# Shaping a minibinder against a Loktanella peptidase domain

A surface that mixes hydrophobic side chains, charges and exposed backbone poses a chemical problem: a binder must cover the greasy parts while replacing the water it strips from the polar ones. The target here, a peptidase S24/S26A/S26B/S26C domain-containing protein from Loktanella, offered such a surface. All structures and binding changes below were computed, and none was measured.

Target sequence: MYFGPPRQFAPSDASQEEADDQEFVKVRRYDVKLSAGPGLNGDNSAPLAPVAFRAAWMTSAGLIADKCCVLGVQGDSMLPTLSDGDLVLVDERQTTLRDRGVYAFVDVTGDARIKRLERLDDQLLIRSDNPDHAIEIRKPAEANLIRLIGKVVWSGHSWR

Starting binder: MSERERKLRRGLRRFKRFYRKTKKELRREAKKRYSEEEIKRLEKTLEKVYFNSVLRFFIRAGSMDPEDFDKFVDEMEEYLEEIAEYLLGRR

Modelled complex:
Amino acid sequence: MYFGPPRQFAPSDASQEEADDQEFVKVRRYDVKLSAGPGLNGDNSAPLAPVAFRAAWMTSAGLIADKCCVLGVQGDSMLPTLSDGDLVLVDERQTTLRDRGVYAFVDVTGDARIKRLERLDDQLLIRSDNPDHAIEIRKPAEANLIRLIGKVVWSGHSWR
Amino acid sequence: MSERERKLRRGLRRFKRFYRKTKKELRREAKKRYSEEEIKRLEKTLEKVYFNSVLRFFIRAGSMDPEDFDKFVDEMEEYLEEIAEYLLGRR
């Protein structure tokens, strides 16, 4: 499976082995359904088959493949930004809140979640892009117990 | 089995042992103040933290030097203790 500009066909035995290594990079993927609401346990934390991206695209996006992972989205709280079943590319290097980005994180409830995060003074605001879901506030003691996995930098949606 | 995979499994076994110890300590301390229903809720939260810490380790271990695995497990253990203290109301 390829993300980024698709490559239809490249038939060549020796060239293919070298070209595939140079043209595409594999990003680790985990079967962790990041909840847009209250999270579920990460029952399948072992790696799944990786996702391939074009190397040139990763470079142009400023991303390093072995510092990224692919995770799954569960739930509707990030609609319309993310839909249930979407894949997200997470940049593991971005573990400090510097903006109002979308992050994957472990909450004080122990749940793995994906939400828009904003630091306001010493509090952390957890925002759902879906307006049907209320803003959550974490006090400083709780905010310091949240662990960022990384920042969401790309998403893929499969049409059925 | 690769050296990276051996070190990953070692870290996971170390962390599982630490989790079991922390859970026992949580229950012992929680019995001083909390009902059995409340204790079960605290234990469920600690269990979620354990599983998602294992997830964090899998994710980070894919991109870090195996020589740093023990340091990351140290962080996981400290985090689990901080959560346990938070759950007991000892902020």
């Amino acid at each position: 499976m390829y993300f980024g500009p698709p490559r239809q066909f490249a038939p060549s035995d020796a060239s293919q082995e070298e070209a595939d290594d140079q043209e595409f990079v594999k990003v680790r993927r985990y079967d962790v359904k990041l909840s847009a609401g209250p999270g579920l346990n990460g029952d399948n934390s072992a790696p799944l088959a990786p996702v391939a991206f074009r190397a040139a695209w990763m470079t142009s996006a400023g991303l390093i493949a072995d510092k990224c992972c692919v995770l799954g989205v569960q739930g509707d709280s990030m609609l319309p930004t993310l839909s249930d079943g979407d894949l997200v590319l997470v940049d593991e290097r971005q573990t400090t809140l510097r903006d109002r980005g979308v992050y994957a994180f472990v909450d004080v409830t122990g749940d793995a979640r994906i939400k828009r995060l904003e630091r306001l003074d010493d509090q952390l605001l957890i925002r759902s892009d879906n307006p049907d879901h209320a803003i959550e506030i974490r006090k400083p003691a709780e905010a310091n117990l949240i662990r960022l996995i990384g920042k969401v930098v790309w998403s893929g949606h499969s049409w059925r | 089995m690769s050296e990276r995979e051996r070190k990953l499994r070692r870290g996971l076994r170390r962390f599982k042992r630490f989790y079991r110890k922390t859970k026992k300590e949580l229950r012992r301390e929680a019995k001083k103040r909390y009902s059995e229903e409340e204790i079960k809720r605290l234990e469920k939260t600690l269990e979620k933290v354990y599983f998602n810490s294992v997830l964090r380790f899998f994710i980070r271990a894919g991109s870090m030097d195996p020589e740093d695995f023990d340091k990351f497990v140290d962080e996981m253990e400290e985090y689990l203790e901080e959560i346990a203290e938070y759950l007991l109301g000892r902020r």

The binder began as the working design, with its second and third helices against target strands, loops and a short helical stretch.

## L55->F, E82->D and Y86->N

Binder L55 lay against target Y30 and V32, while E82 and Y86 both touched target L145. E82 also formed a salt bridge with target R147, and Y86 contacted target V108 and hydrogen-bonded to E142. Computed binding went down sharply, with no reliable placement of the binder. The shorter side chains may have fallen short of their partners, or phenylalanine may have crowded its site.

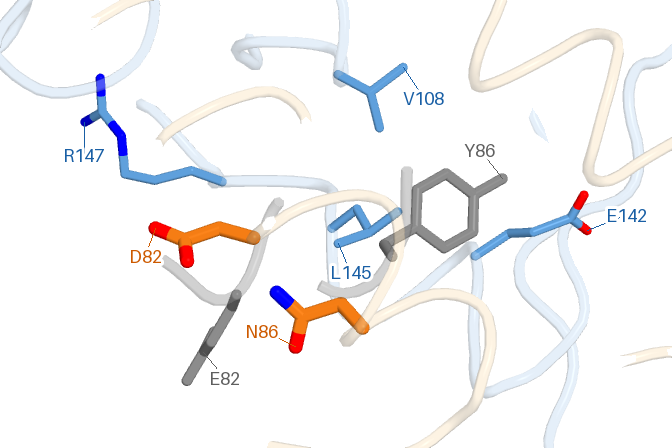
Y86->N and E82->D near target V108, E142, L145 and R147, with old side chains gray, new ones orange and target residues blue. Only one of the repeated predictions is pictured each time, with dashes for its possible hydrogen bonds; the description keeps to bonds found in a majority of the models.

## V49->Y, R56->Q and I59->W

Binder V49 grazed target G110, and R56 rested on target V106 and R147. I59 sat among target Y30, C69, E92 and I149, its backbone bonded to R28. The predicted effect was strongly negative, and the complex could not be modelled with confidence. Tryptophan may have been too bulky for the niche, though no single replacement could be blamed.

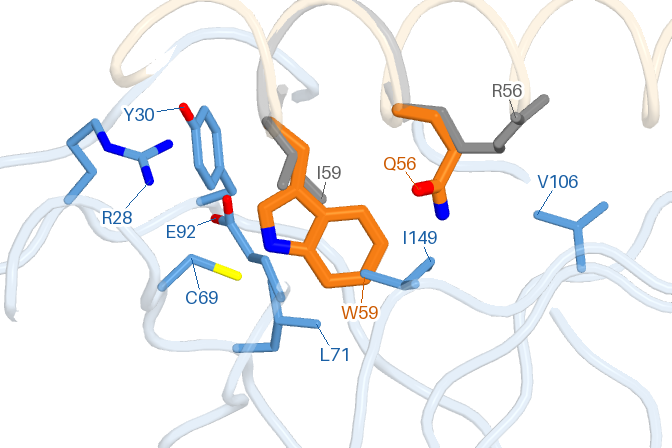
I59->W and R56->Q, overlaid on the earlier pose, near target Y30, C69, E92, V106 and I149.

## K48->R, V54->T and R56->H

Binder K48 touched target G110 and paired with D111, V54 had no lasting contact, and R56 lay near the like charge of target R147. The replacements were expected to hurt. R48 kept the salt bridge and bonded to the target T109 backbone. H56 hydrogen-bonded to target R147 but left V106, and binder E82 lost its salt bridge. Those losses perhaps outweighed the new bonds.

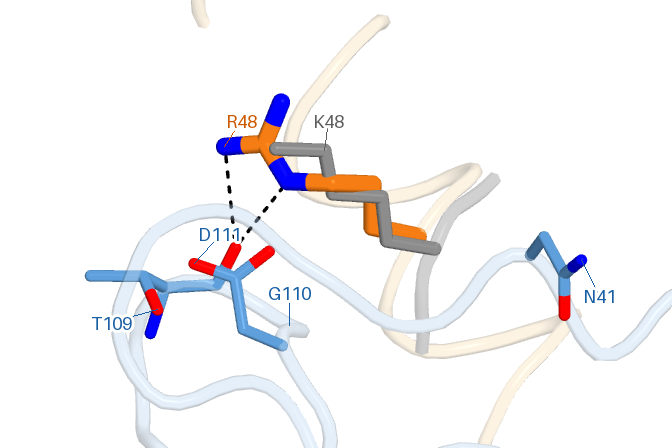
K48->R beside target T109, G110 and D111.

## T45->A

Binder T45, in the second helix, rested against target T109. Alanine was expected to reduce affinity greatly. It only brushed target T109 and G110, suggesting that this small contact needed more than a methyl group.

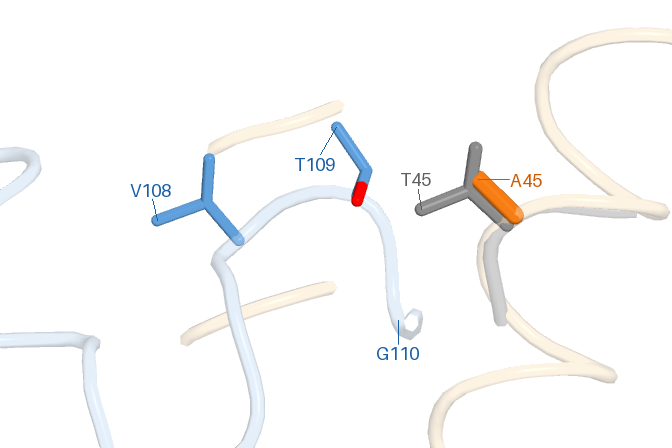
T45->A beside target V108, T109 and G110.

## V49->A, L55->M and S63->I

Binder V49 skimmed target G110, L55 covered target Y30 and V32, and S63 hydrogen-bonded to target E92 and, through backbone, to K67. This design was computed to be highly unfavorable. A49 and M55 kept similar contacts, but I63 gave up both bonds and leaned on target D66. Binder Y79 also lost target L145, although binder N52 gained a bond to target S35. Placing a hydrocarbon among charged residues was a plausible cost.

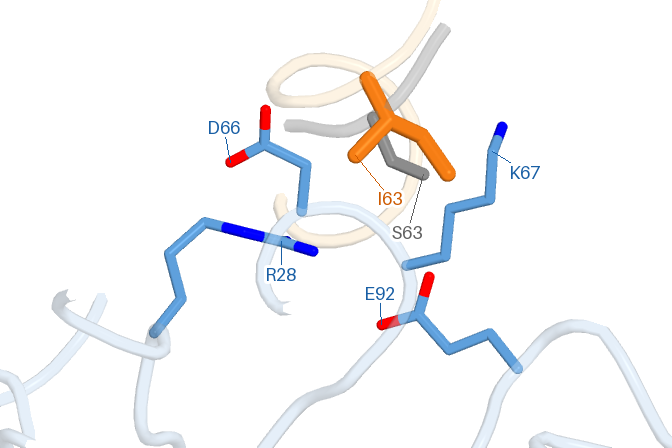
S63->I among target R28, D66, K67 and E92.

## V49->Q, F51->A and M76->L

Binder V49 made only glancing contact with target G110, and neither F51 nor M76 consistently reached the target. Computed binding went up, and this became the working design. Q49 hydrogen-bonded to the backbone of target D107 and V108 and settled against G110. A51 grazed target S35, A36 and S45, while L76 stayed clear. Glutamine's long reach and amide group offered the likeliest explanation, although its share was not isolated.

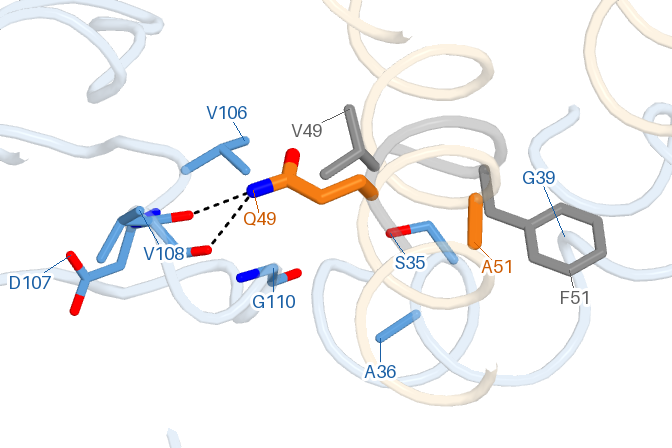
V49->Q and F51->A near target S35, A36, D107, V108 and G110.

## K16->I, F58->L and Y79->F

Binder K16, in the first helix, brushed target L40. F58 touched target Y30 and S45, with a backbone bond to Y30, and Y79 lay on target L145 and R147, bonding to the L145 backbone. The replacements were expected to hurt badly. I16 pressed against target L40, but L58 lost Y30, and F79 had no hydroxyl for the hydrogen bond. Leaving that backbone without its partner may have contributed.

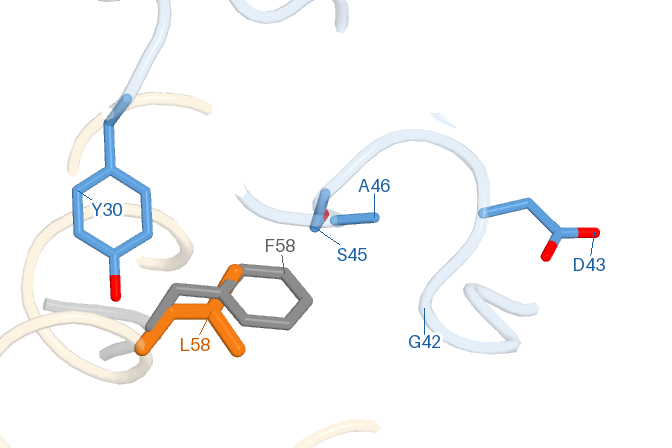
F58->L near target Y30, D43 and S45.

## A51->G, R56->W and Y79->W

Binder A51 lightly touched target S35, A36 and S45, while R56 and Y79 both met target R147. Predicted binding fell steeply, and no dependable pose emerged. Two large indoles may have crowded the interface, and glycine may have loosened the helix.

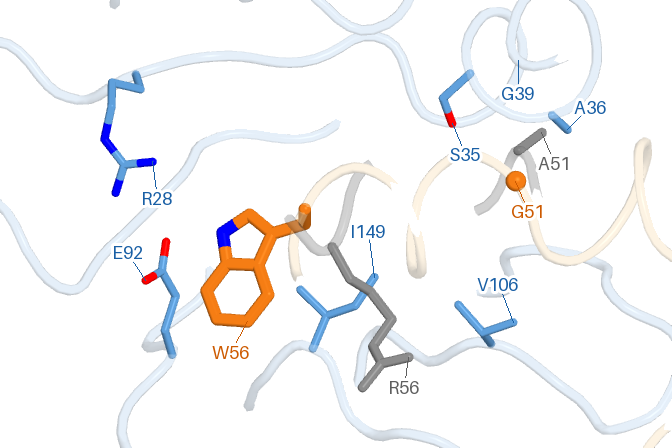
R56->W and A51->G, overlaid on the earlier pose, near target S35, A36, V106 and I149.

## E47->K

Binder E47 had no persistent target partner. Reversing its charge left computed binding essentially unchanged, and the working design was kept. Lysine found no partner either, as expected for a position outside the interface.

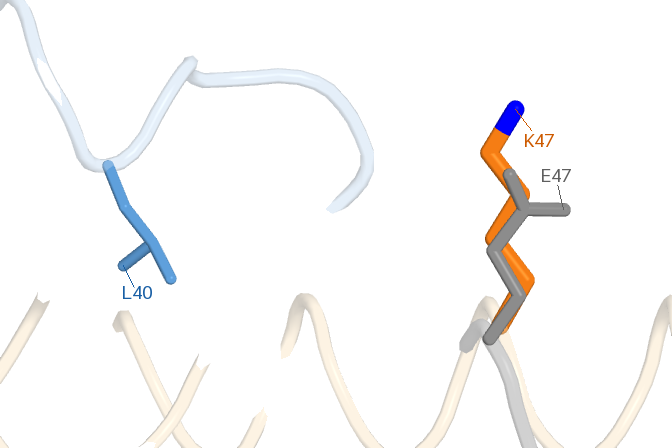
E47->K with target L40.

## T45->S, E47->P and R56->M

Binder T45 contacted target T109, E47 was unengaged, and R56 touched target V106 and R147. A large negative effect was predicted. S45 of the binder retained its contact and P47 grazed target L40, but M56 shifted to target I149, and binder E82 lost its salt bridge. Proline probably strained the helix, and removing arginine may have disturbed the arrangement around target R147.

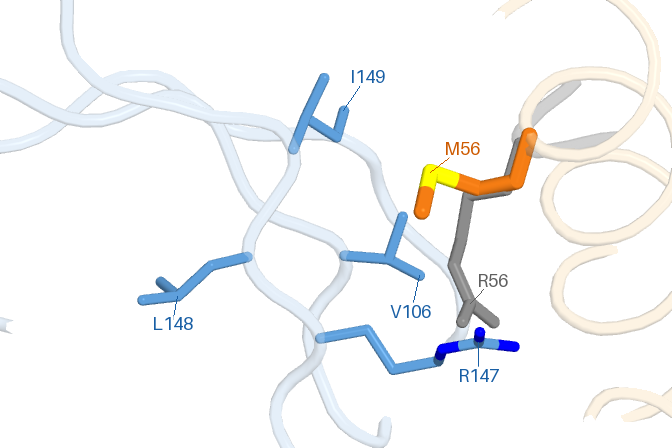
R56->M near target V106, R147 and I149.

## Y50->S, L55->S and F58->N

Binder Y50 skimmed target L40, L55 now rested on target Y30 and S35, and F58 met target Y30 and S45. The combination was expected to reduce affinity severely. Positions 55 and 58 lost steady contact, and S50 merely brushed target P38. Binder R56 and I59 also shed contacts, though S63 reached target D66. Removing so much hydrophobic surface probably unseated the helix.

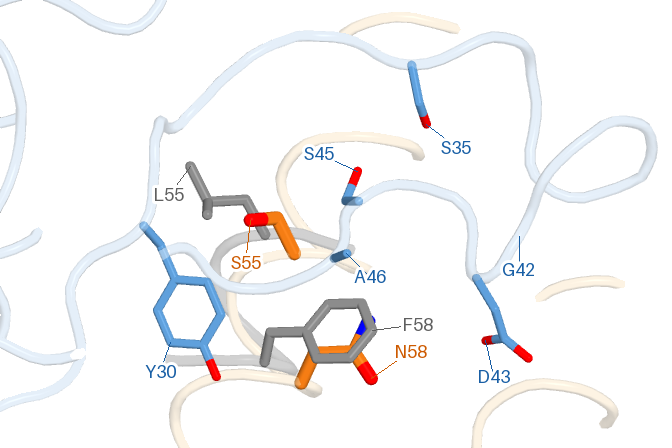
F58->N and L55->S near target Y30, S35 and S45.

## K16->H, Y50->L and N52->I

Binder K16 and Y50 both grazed target L40. N52 touched target V106 and hydrogen-bonded to S35 and the G110 backbone. The change was computed to be unfavorable. H16 settled on target L40 and binder I83 reached target V108, but L50 lost contact. I52 kept target V106 without either hydrogen bond, a possible source of the decline.

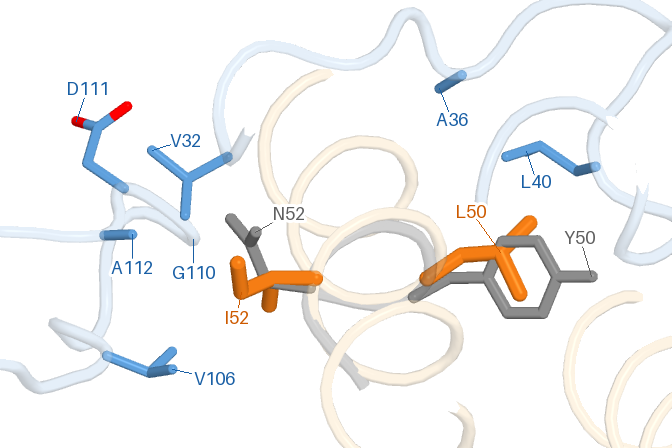
N52->I and Y50->L near target L40, V106 and G110.

## F58->N

Binder F58, which lay against target Y30 and S45, was now replaced alone. The predicted effect was neutral, so the working design stood. N58 lost target Y30 but hydrogen-bonded to S45, apparently an even trade. The earlier collapse involving N58 therefore seemed to depend on the accompanying replacements at 50 and 55.

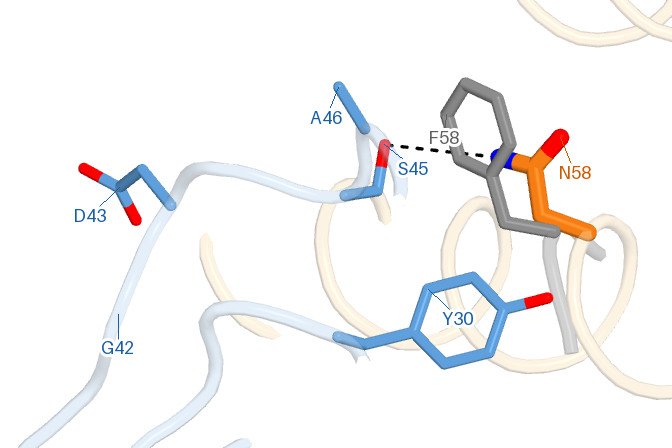
F58->N beside target Y30, D43 and S45.

## Y50->N

Binder Y50 had only a light contact with target L40. With asparagine, computed binding dropped heavily. N50 made no steady contact, but so small a loss did not explain the result. Tyrosine may have supported the binder's own fold.

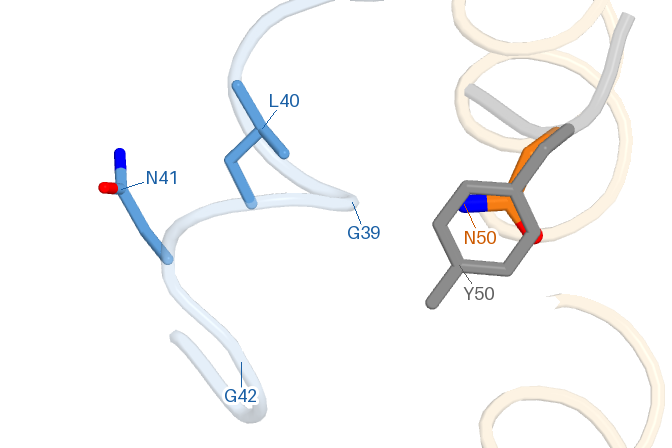
Y50->N near target G39, L40 and N41.

## Y79->H

Binder Y79, in the third helix, contacted target L145 and R147 and hydrogen-bonded to the L145 backbone. Histidine was expected to enhance affinity, and was carried into the working design. H79 kept the hydrogen bond and the contact with R147 but no longer packed against L145. No new contact explained the gain; a smaller ring that could still donate a hydrogen bond may simply have fitted better.

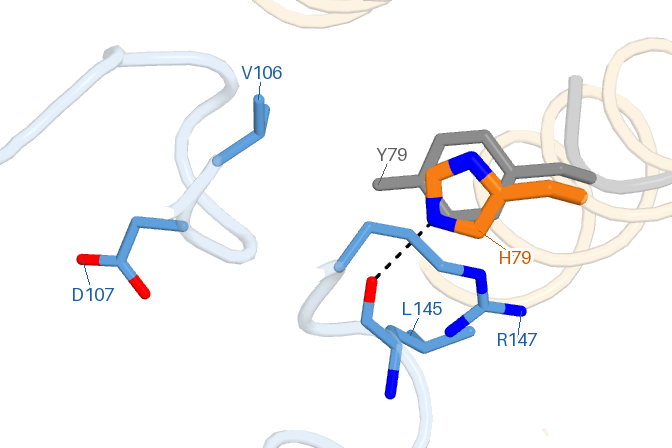
Y79->H near target V106, D107, L145 and R147.

## A51->I

In the updated working design, binder A51 had no consistent target contact. Isoleucine was expected to make little difference and was not adopted. I51 touched target A36 and L40, and binder V54 also reached L40. Extra hydrophobic contact at this edge apparently added little.

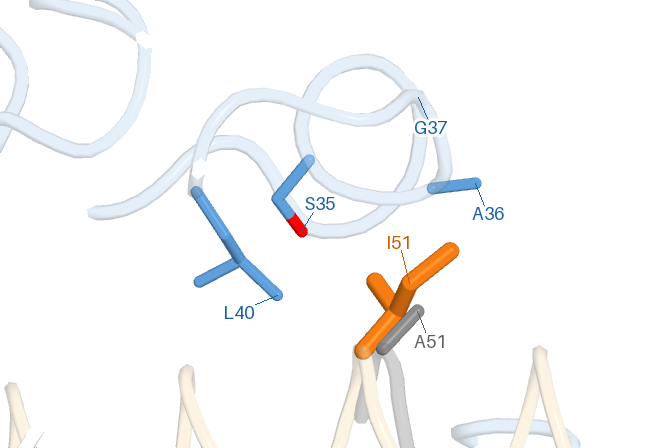
A51->I near target S35, A36 and L40.

## The resulting binder

The best design carried V49->Q, F51->A, M76->L and Y79->H. Its interface was modelled with confidence, and its predicted binding was far better than that of the starting binder.

Final sequence: MSERERKLRRGLRRFKRFYRKTKKELRREAKKRYSEEEIKRLEKTLEKQYANSVLRFFIRAGSMDPEDFDKFVDELEEHLEEIAEYLLGRR

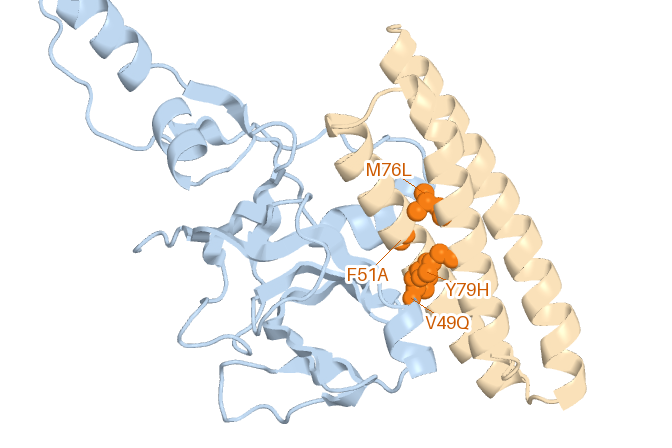
The final complex, with the target pale blue, the binder pale orange and side chains that differ from the start as orange spheres.

## What the predictions favored

The predictions favored polar side chains that reached exposed target backbone: binder Q49 for D107 and V108, N52 for G110, and H79 for L145. Single replacements gave the firmest evidence, supporting histidine over tyrosine at binder position 79, threonine over alanine at 45, and tyrosine over asparagine at 50.

Combined replacements suggested, less securely, keeping hydrophobic binder L55 and I59 against target V32, Y30 and C69, a small hydroxyl at 63 for target E92, and Y86 for target V108, E142 and L145. The best model paired binder K48 with target D111 and binder E82 with target R147. Binder R56 appeared worth keeping despite the neighboring positive charge, since every design that replaced it fared worse.

Binder positions 47, 51 and 58 tolerated some variation. The predictions cautioned against tryptophan in the interface, proline or glycine within the second helix, and exchanging hydrogen-bonding side chains for purely hydrophobic ones.